Biochemist: The target is a YobA family protein from Saccharibacillus sacchari: MLLLGCTTEFQTNNNNADDAPLDATLIEGYIISIKNNEILVVENLSKEEADTSRYTENQILEKADPNATWVSIDSPLNVKDYKVGDRIKVMIDGGIDTSFPAQALAKEIDILN

The starting antibody Fv, numbered sequentially along each chain: VH: EVQLQQSGPELVQPGASVKISCKTSGYNFPGRFMHWVKQSHGKSLEWIGGIFAGNGETSYKQSFKDKATLTVDKSSSTAYMELNSLTSEDSAVYYCATRFGKYWGQGTLVTVSA VL: DILLTQSPAILSVSPGERVSFSCRASQSVYANLHWFQQRINGSPRLLIEYASKLASGIPSRFSGSGSGTDFTLTINSVESEDIADYYCQQKDDYPYTFGSGTKLEIK

Structural biologist: Every structure and binding effect here is computed, not measured.

Biochemist: In what direction, if any, would light N32T with light D93S move binding?

Structural biologist: Sharply downward, by prediction. In the start, our reference, light N32 grazes target K63, while light D93 rests against target Y55 and hydrogen-bonds to Q59. The variant has no reliable pose, and neither substitution can be singled out.

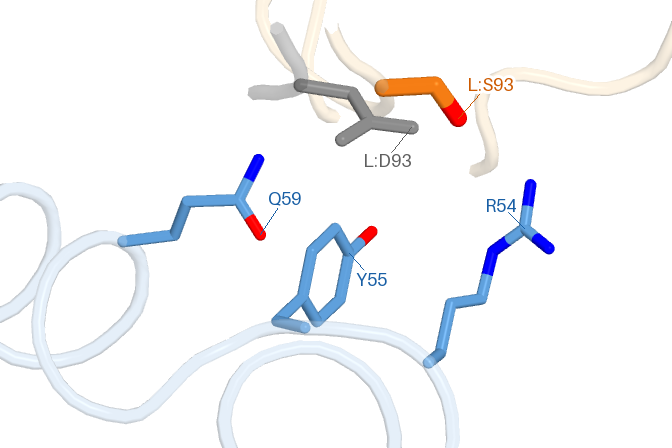
Light D93S near target R54, Y55 and Q59, with the old side chain gray, the new orange and the target blue. Here and below, any dashes link polar atoms that lie close in one sampled model; a bond that most other predictions lack is treated as absent in the text.

Biochemist: Is heavy F33V worth synthesizing for tighter binding?

Structural biologist: No, it is predicted to bind worse. This CDR-H1 ring lies against target N58 and E62. Short, branched valine may not reach them, though its placement is uncertain.

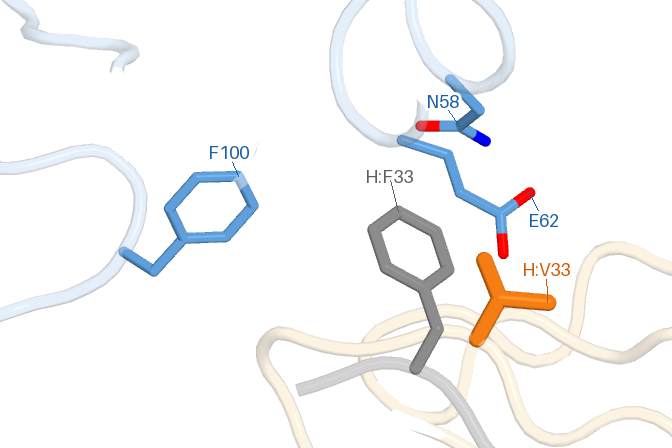
Heavy F33V near target N58, E62 and F100.

Biochemist: Tell me if heavy F33L with light D93S compromises binding.

Structural biologist: Yes, predicted binding suffers badly. These positions meet target N58 and E62, and Y55 and Q59, respectively. With no dependable pose, I cannot tell which contacts fail.

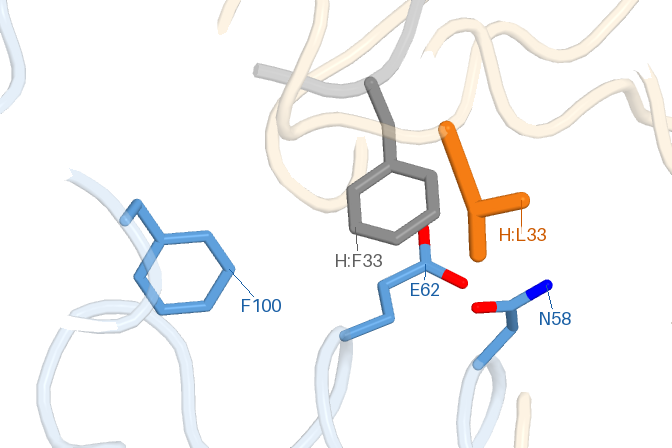
Heavy F33L near target N58, E62 and F100.

Biochemist: Which way would light D93E alone move binding?

Structural biologist: Downward, the model says, and the pose becomes uncertain. Glutamate keeps the charge, so its extra methylene may spoil the fit aspartate has against target Y55 and Q59.

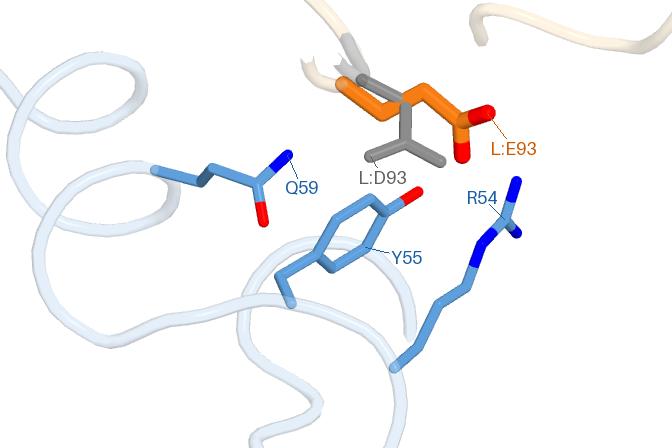
Light D93E, overlaid on the reference pose, near target R54, Y55 and Q59.

Biochemist: Is light Y30F worth making?

Structural biologist: Likely yes; predicted binding improves, making this the reference. The CDR-L1 ring still lies against target E48 and E49 but gives up its hydrogen bond to R54, and heavy H35 gains packing against target E62. The ring apparently matters more than its hydroxyl.

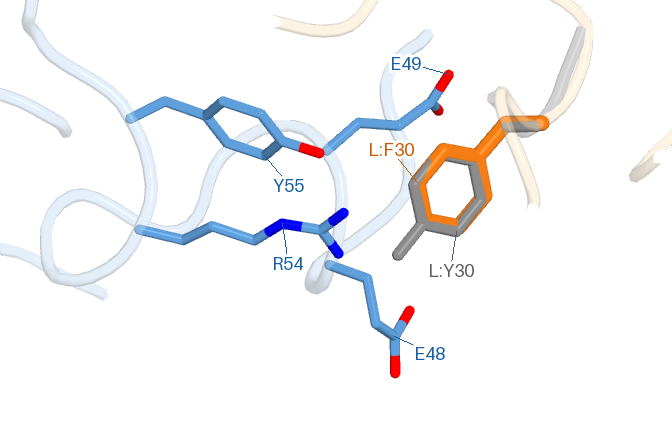
Light Y30F near target E48, E49, R54 and Y55.

Biochemist: Does heavy N28I with light D93I compromise binding?

Structural biologist: No, predicted binding is about the same, so the reference stays. Heavy 28 loses its faint touch on target S99 and F100. Light I93 trades the bond to target Q59 for packing against R54, keeping Y55. Light Y50 and D92 lose bonds to the target K63 backbone, while heavy R32 gains target F100. Gains and losses may cancel.

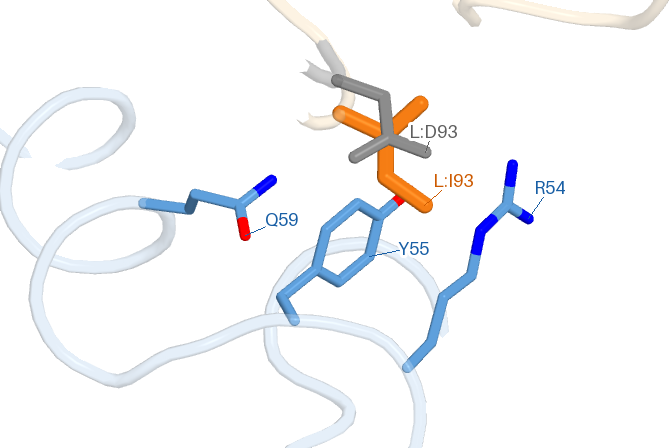
Light D93I near target R54, Y55 and Q59.

Biochemist: Where would heavy A53P with light K91A take binding?

Structural biologist: Upward, in the prediction, and both carry forward. Heavy 53 has no stable target contact either way. Light 91 gives up a salt bridge with target E62 and just brushes K63. Heavy R32 gains packing on target F100, while heavy H35 and heavy F100 lose some packing. These contacts don't explain the gain.

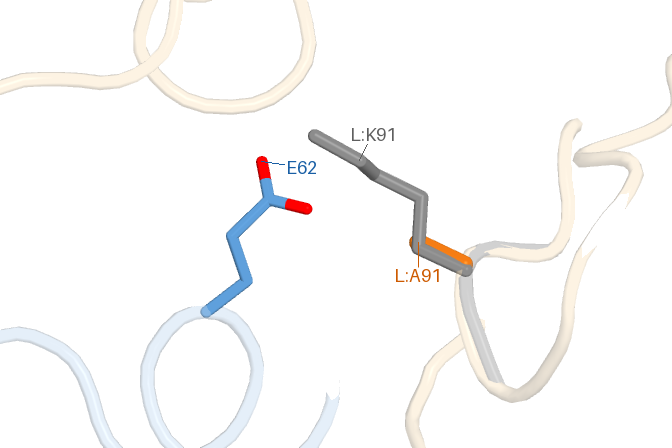
Light K91A near target E62.

Biochemist: Is heavy F100S with light F30L worth synthesizing?

Structural biologist: No, expected binding is far worse, with no trustworthy pose. In the reference, heavy F100 lies against target E62, and light F30 against target E48 and E49. Two broad rings go at once, so either could matter.

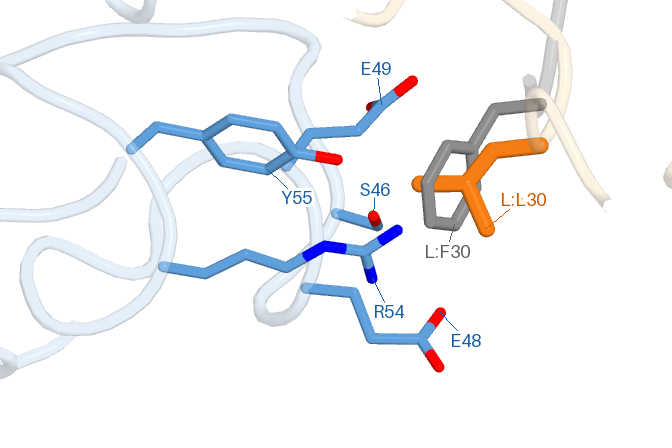
Light F30L near target S46, E48, E49, R54 and Y55.

Biochemist: Tell me if light N32Y with light D93N hurts binding.

Structural biologist: No, modelled binding holds about level, and the reference stands. Light Y32 keeps the bond to target E49 and the contact with K63, adding packing on E49. Light N93 keeps both target Y55 and Q59, suggesting that those contacts need no charge. The pose shifts, with heavy R99 gaining target E62 and light F30 losing target E49.

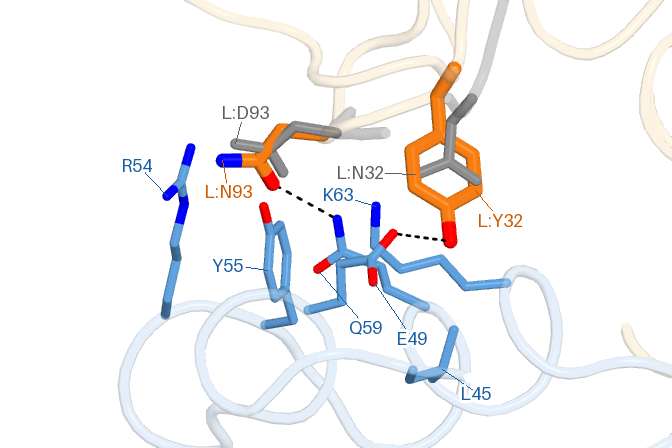
Light N32Y and D93N near target E49, R54, Y55, Q59 and K63.

Biochemist: In what direction would heavy R32M with heavy F33Q move binding?

Structural biologist: Steeply downward, as computed, leaving no credible pose. Methionine cannot reproduce arginine's salt bridge with target D65, and glutamine lacks the ring that covers target N58 and E62. Both losses could contribute.

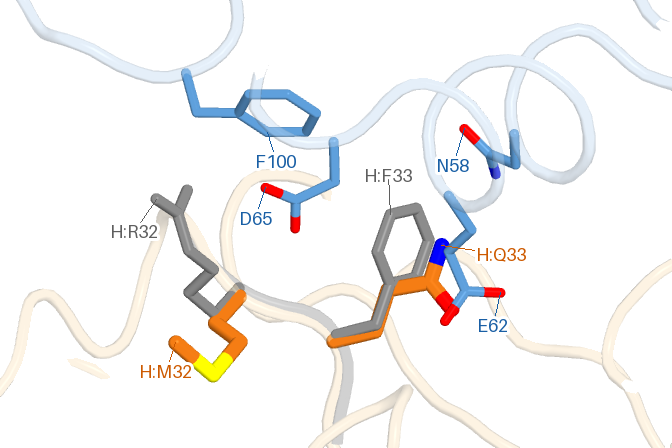
Heavy R32M and F33Q, overlaid on the reference pose, near target N58, E62, D65 and F100.

Biochemist: Would heavy F33Y with heavy F52E be worth making?

Structural biologist: Likely yes; it is predicted to bind better and becomes the reference. Heavy Y33 still covers target N58 and E62, while heavy 52 loses its slight touch on target F100. Light Y50 gains a bond to the target E62 backbone, and heavy E57 loses one to target N58. Neither substitution can take the credit alone.

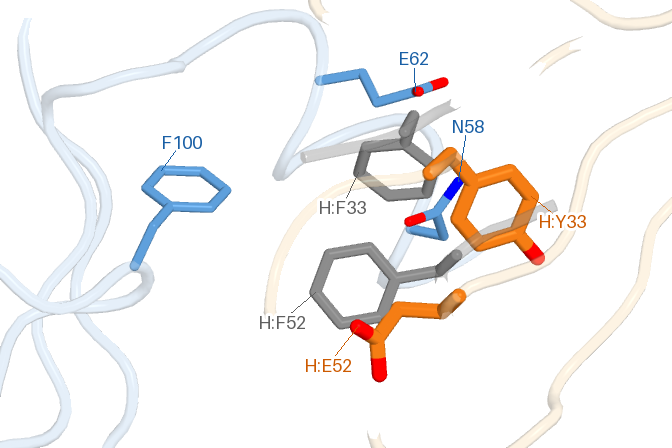
Heavy F33Y and F52E near target N58, E62 and F100.

Biochemist: Does heavy G31V with heavy Y33L weaken binding?

Structural biologist: No, predicted binding is essentially intact; the reference stays. Heavy 31 only skims target F100 either way, and leucine keeps the packing on target N58 and E62. In this background, then, heavy 33 seems to need reach more than a ring. Leucine's earlier setback may reflect its partner, light D93S, or the different background.

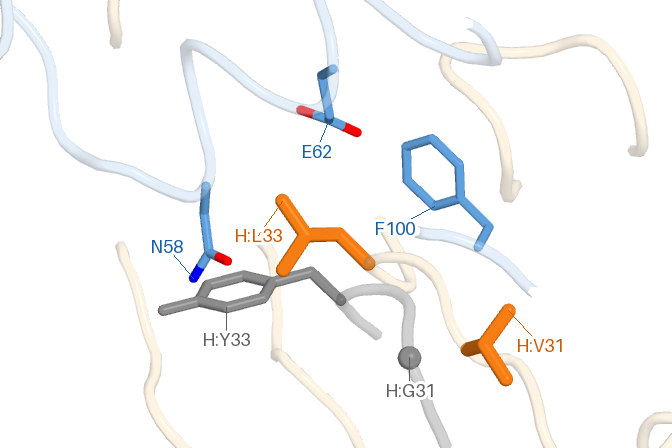
Heavy Y33L and G31V near target N58, E62 and F100.

Biochemist: Which way would heavy R32D shift binding?

Structural biologist: Downward, by prediction. Arginine forms a salt bridge with target D65 and lies against both D65 and target F100. Aspartate keeps only a faint touch on the latter. It is probably too short, and its charge would repel D65.

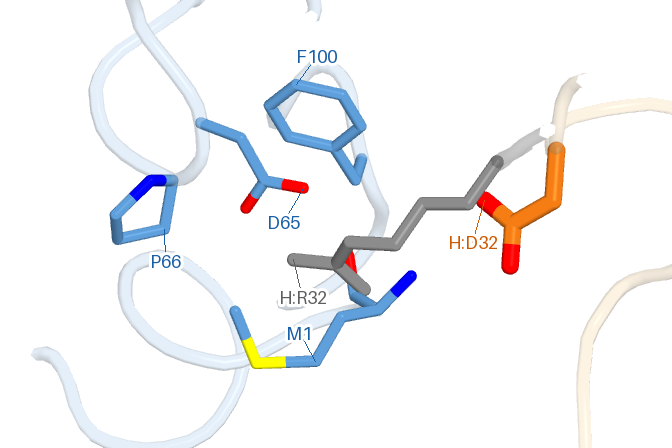
Heavy R32D near target M1, D65, P66 and F100.

Biochemist: Is heavy K102Q with light Y50F worth synthesizing?

Structural biologist: Likely yes; modelled binding improves, and both join the reference. Heavy 102 makes no lasting target contact before or after. Light 50, in CDR-L2, loses its bonds to the backbone of target E62 and D65 but stays against K63. Those bonds look dispensable, though the contacts don't account for the improvement.

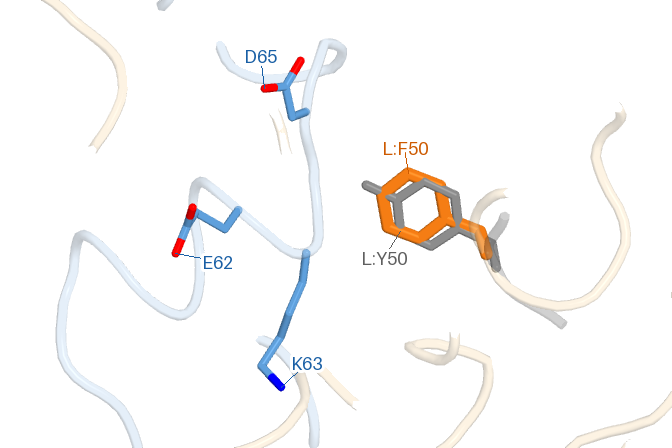
Light Y50F near target E62, K63 and D65.

Biochemist: Tell me if heavy F100L with light Y96N compromises binding.

Structural biologist: Yes, severely, in the model. Heavy 100, in CDR-H3, now meets target E62 instead of D65. Light 96, in CDR-L3, loses its hydrogen bond to target E62 and makes no consistent contact, probably because asparagine is too short. Their shares of the loss are unknown.

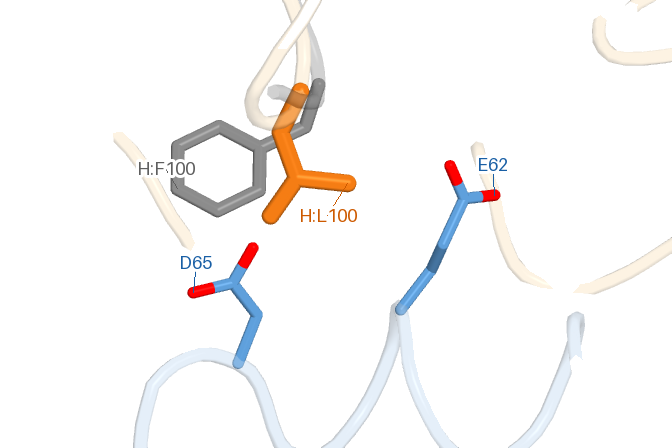
Heavy F100L near target E62 and D65.

Biochemist: In what direction would light F50T with light Y94Q move binding?

Structural biologist: Far downward, by prediction, with no settled pose. Light F50 lies against target K63, while light Y94 bonds to target N58 and rests against Q59. The smaller, polar replacements may not cover those surfaces.

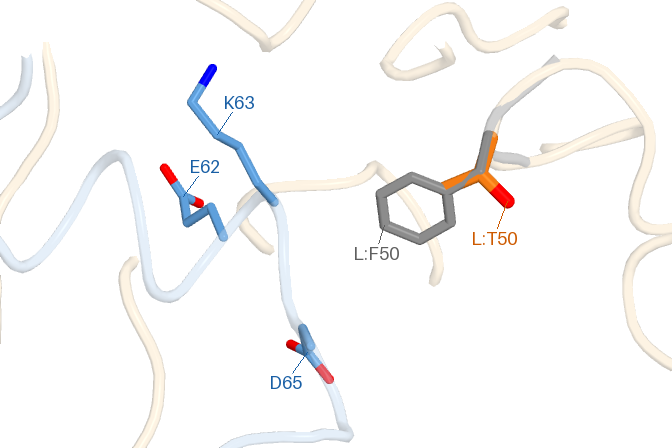
Light F50T, overlaid on the reference pose, near target E62, K63 and D65.

Biochemist: Which design comes out best?

Structural biologist: The one with heavy F33Y, F52E, A53P and K102Q, and light Y30F, Y50F and K91A. It is predicted to bind far better than the start, with a confidently modelled interface: VH: EVQLQQSGPELVQPGASVKISCKTSGYNFPGRYMHWVKQSHGKSLEWIGGIEPGNGETSYKQSFKDKATLTVDKSSSTAYMELNSLTSEDSAVYYCATRFGQYWGQGTLVTVSA VL: DILLTQSPAILSVSPGERVSFSCRASQSVFANLHWFQQRINGSPRLLIEFASKLASGIPSRFSGSGSGTDFTLTINSVESEDIADYYCQQADDYPYTFGSGTKLEIK

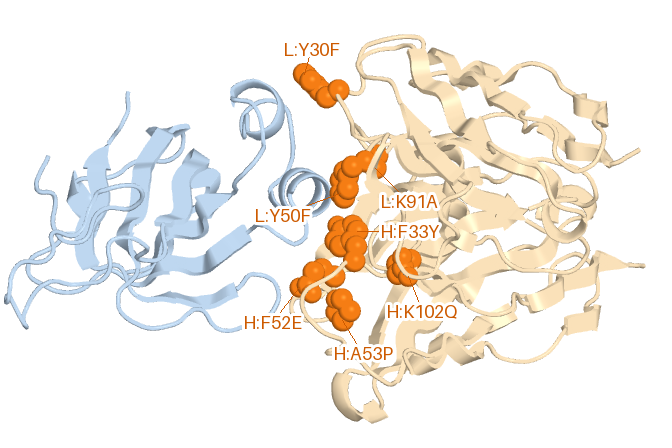
The final complex, target pale blue and binder pale orange, with side chains that differ from the start as orange spheres.

Biochemist: What does this target want from a binder?

Structural biologist: The predictions favor rings laid against its polar helical residues, with matched charges alongside. Light F30 covers target E48 and E49, and light F50 covers target K63; neither seems to need a hydroxyl. Light Y94 meets target N58 and Q59, while light Y96 and heavy H35 hydrogen-bond to target E62. Heavy 33 suits a ring against target N58, with leucine tolerated in one background.

Target D65, in a loop, takes salt bridges from heavy R32 and R99 and packing from heavy F100. Light D92 pairs with target R54 and K63, though no step varies it. Light 93, against target Y55, suits aspartate and tolerates asparagine or isoleucine in the pairs tried.

The predictions argue against aspartate at heavy 32, valine at heavy 33 and glutamate at light 93. On evidence from paired substitutions only, they also discourage serine at light 93 and shrinking the rings at heavy 100 or light 30, 50, 94 and 96.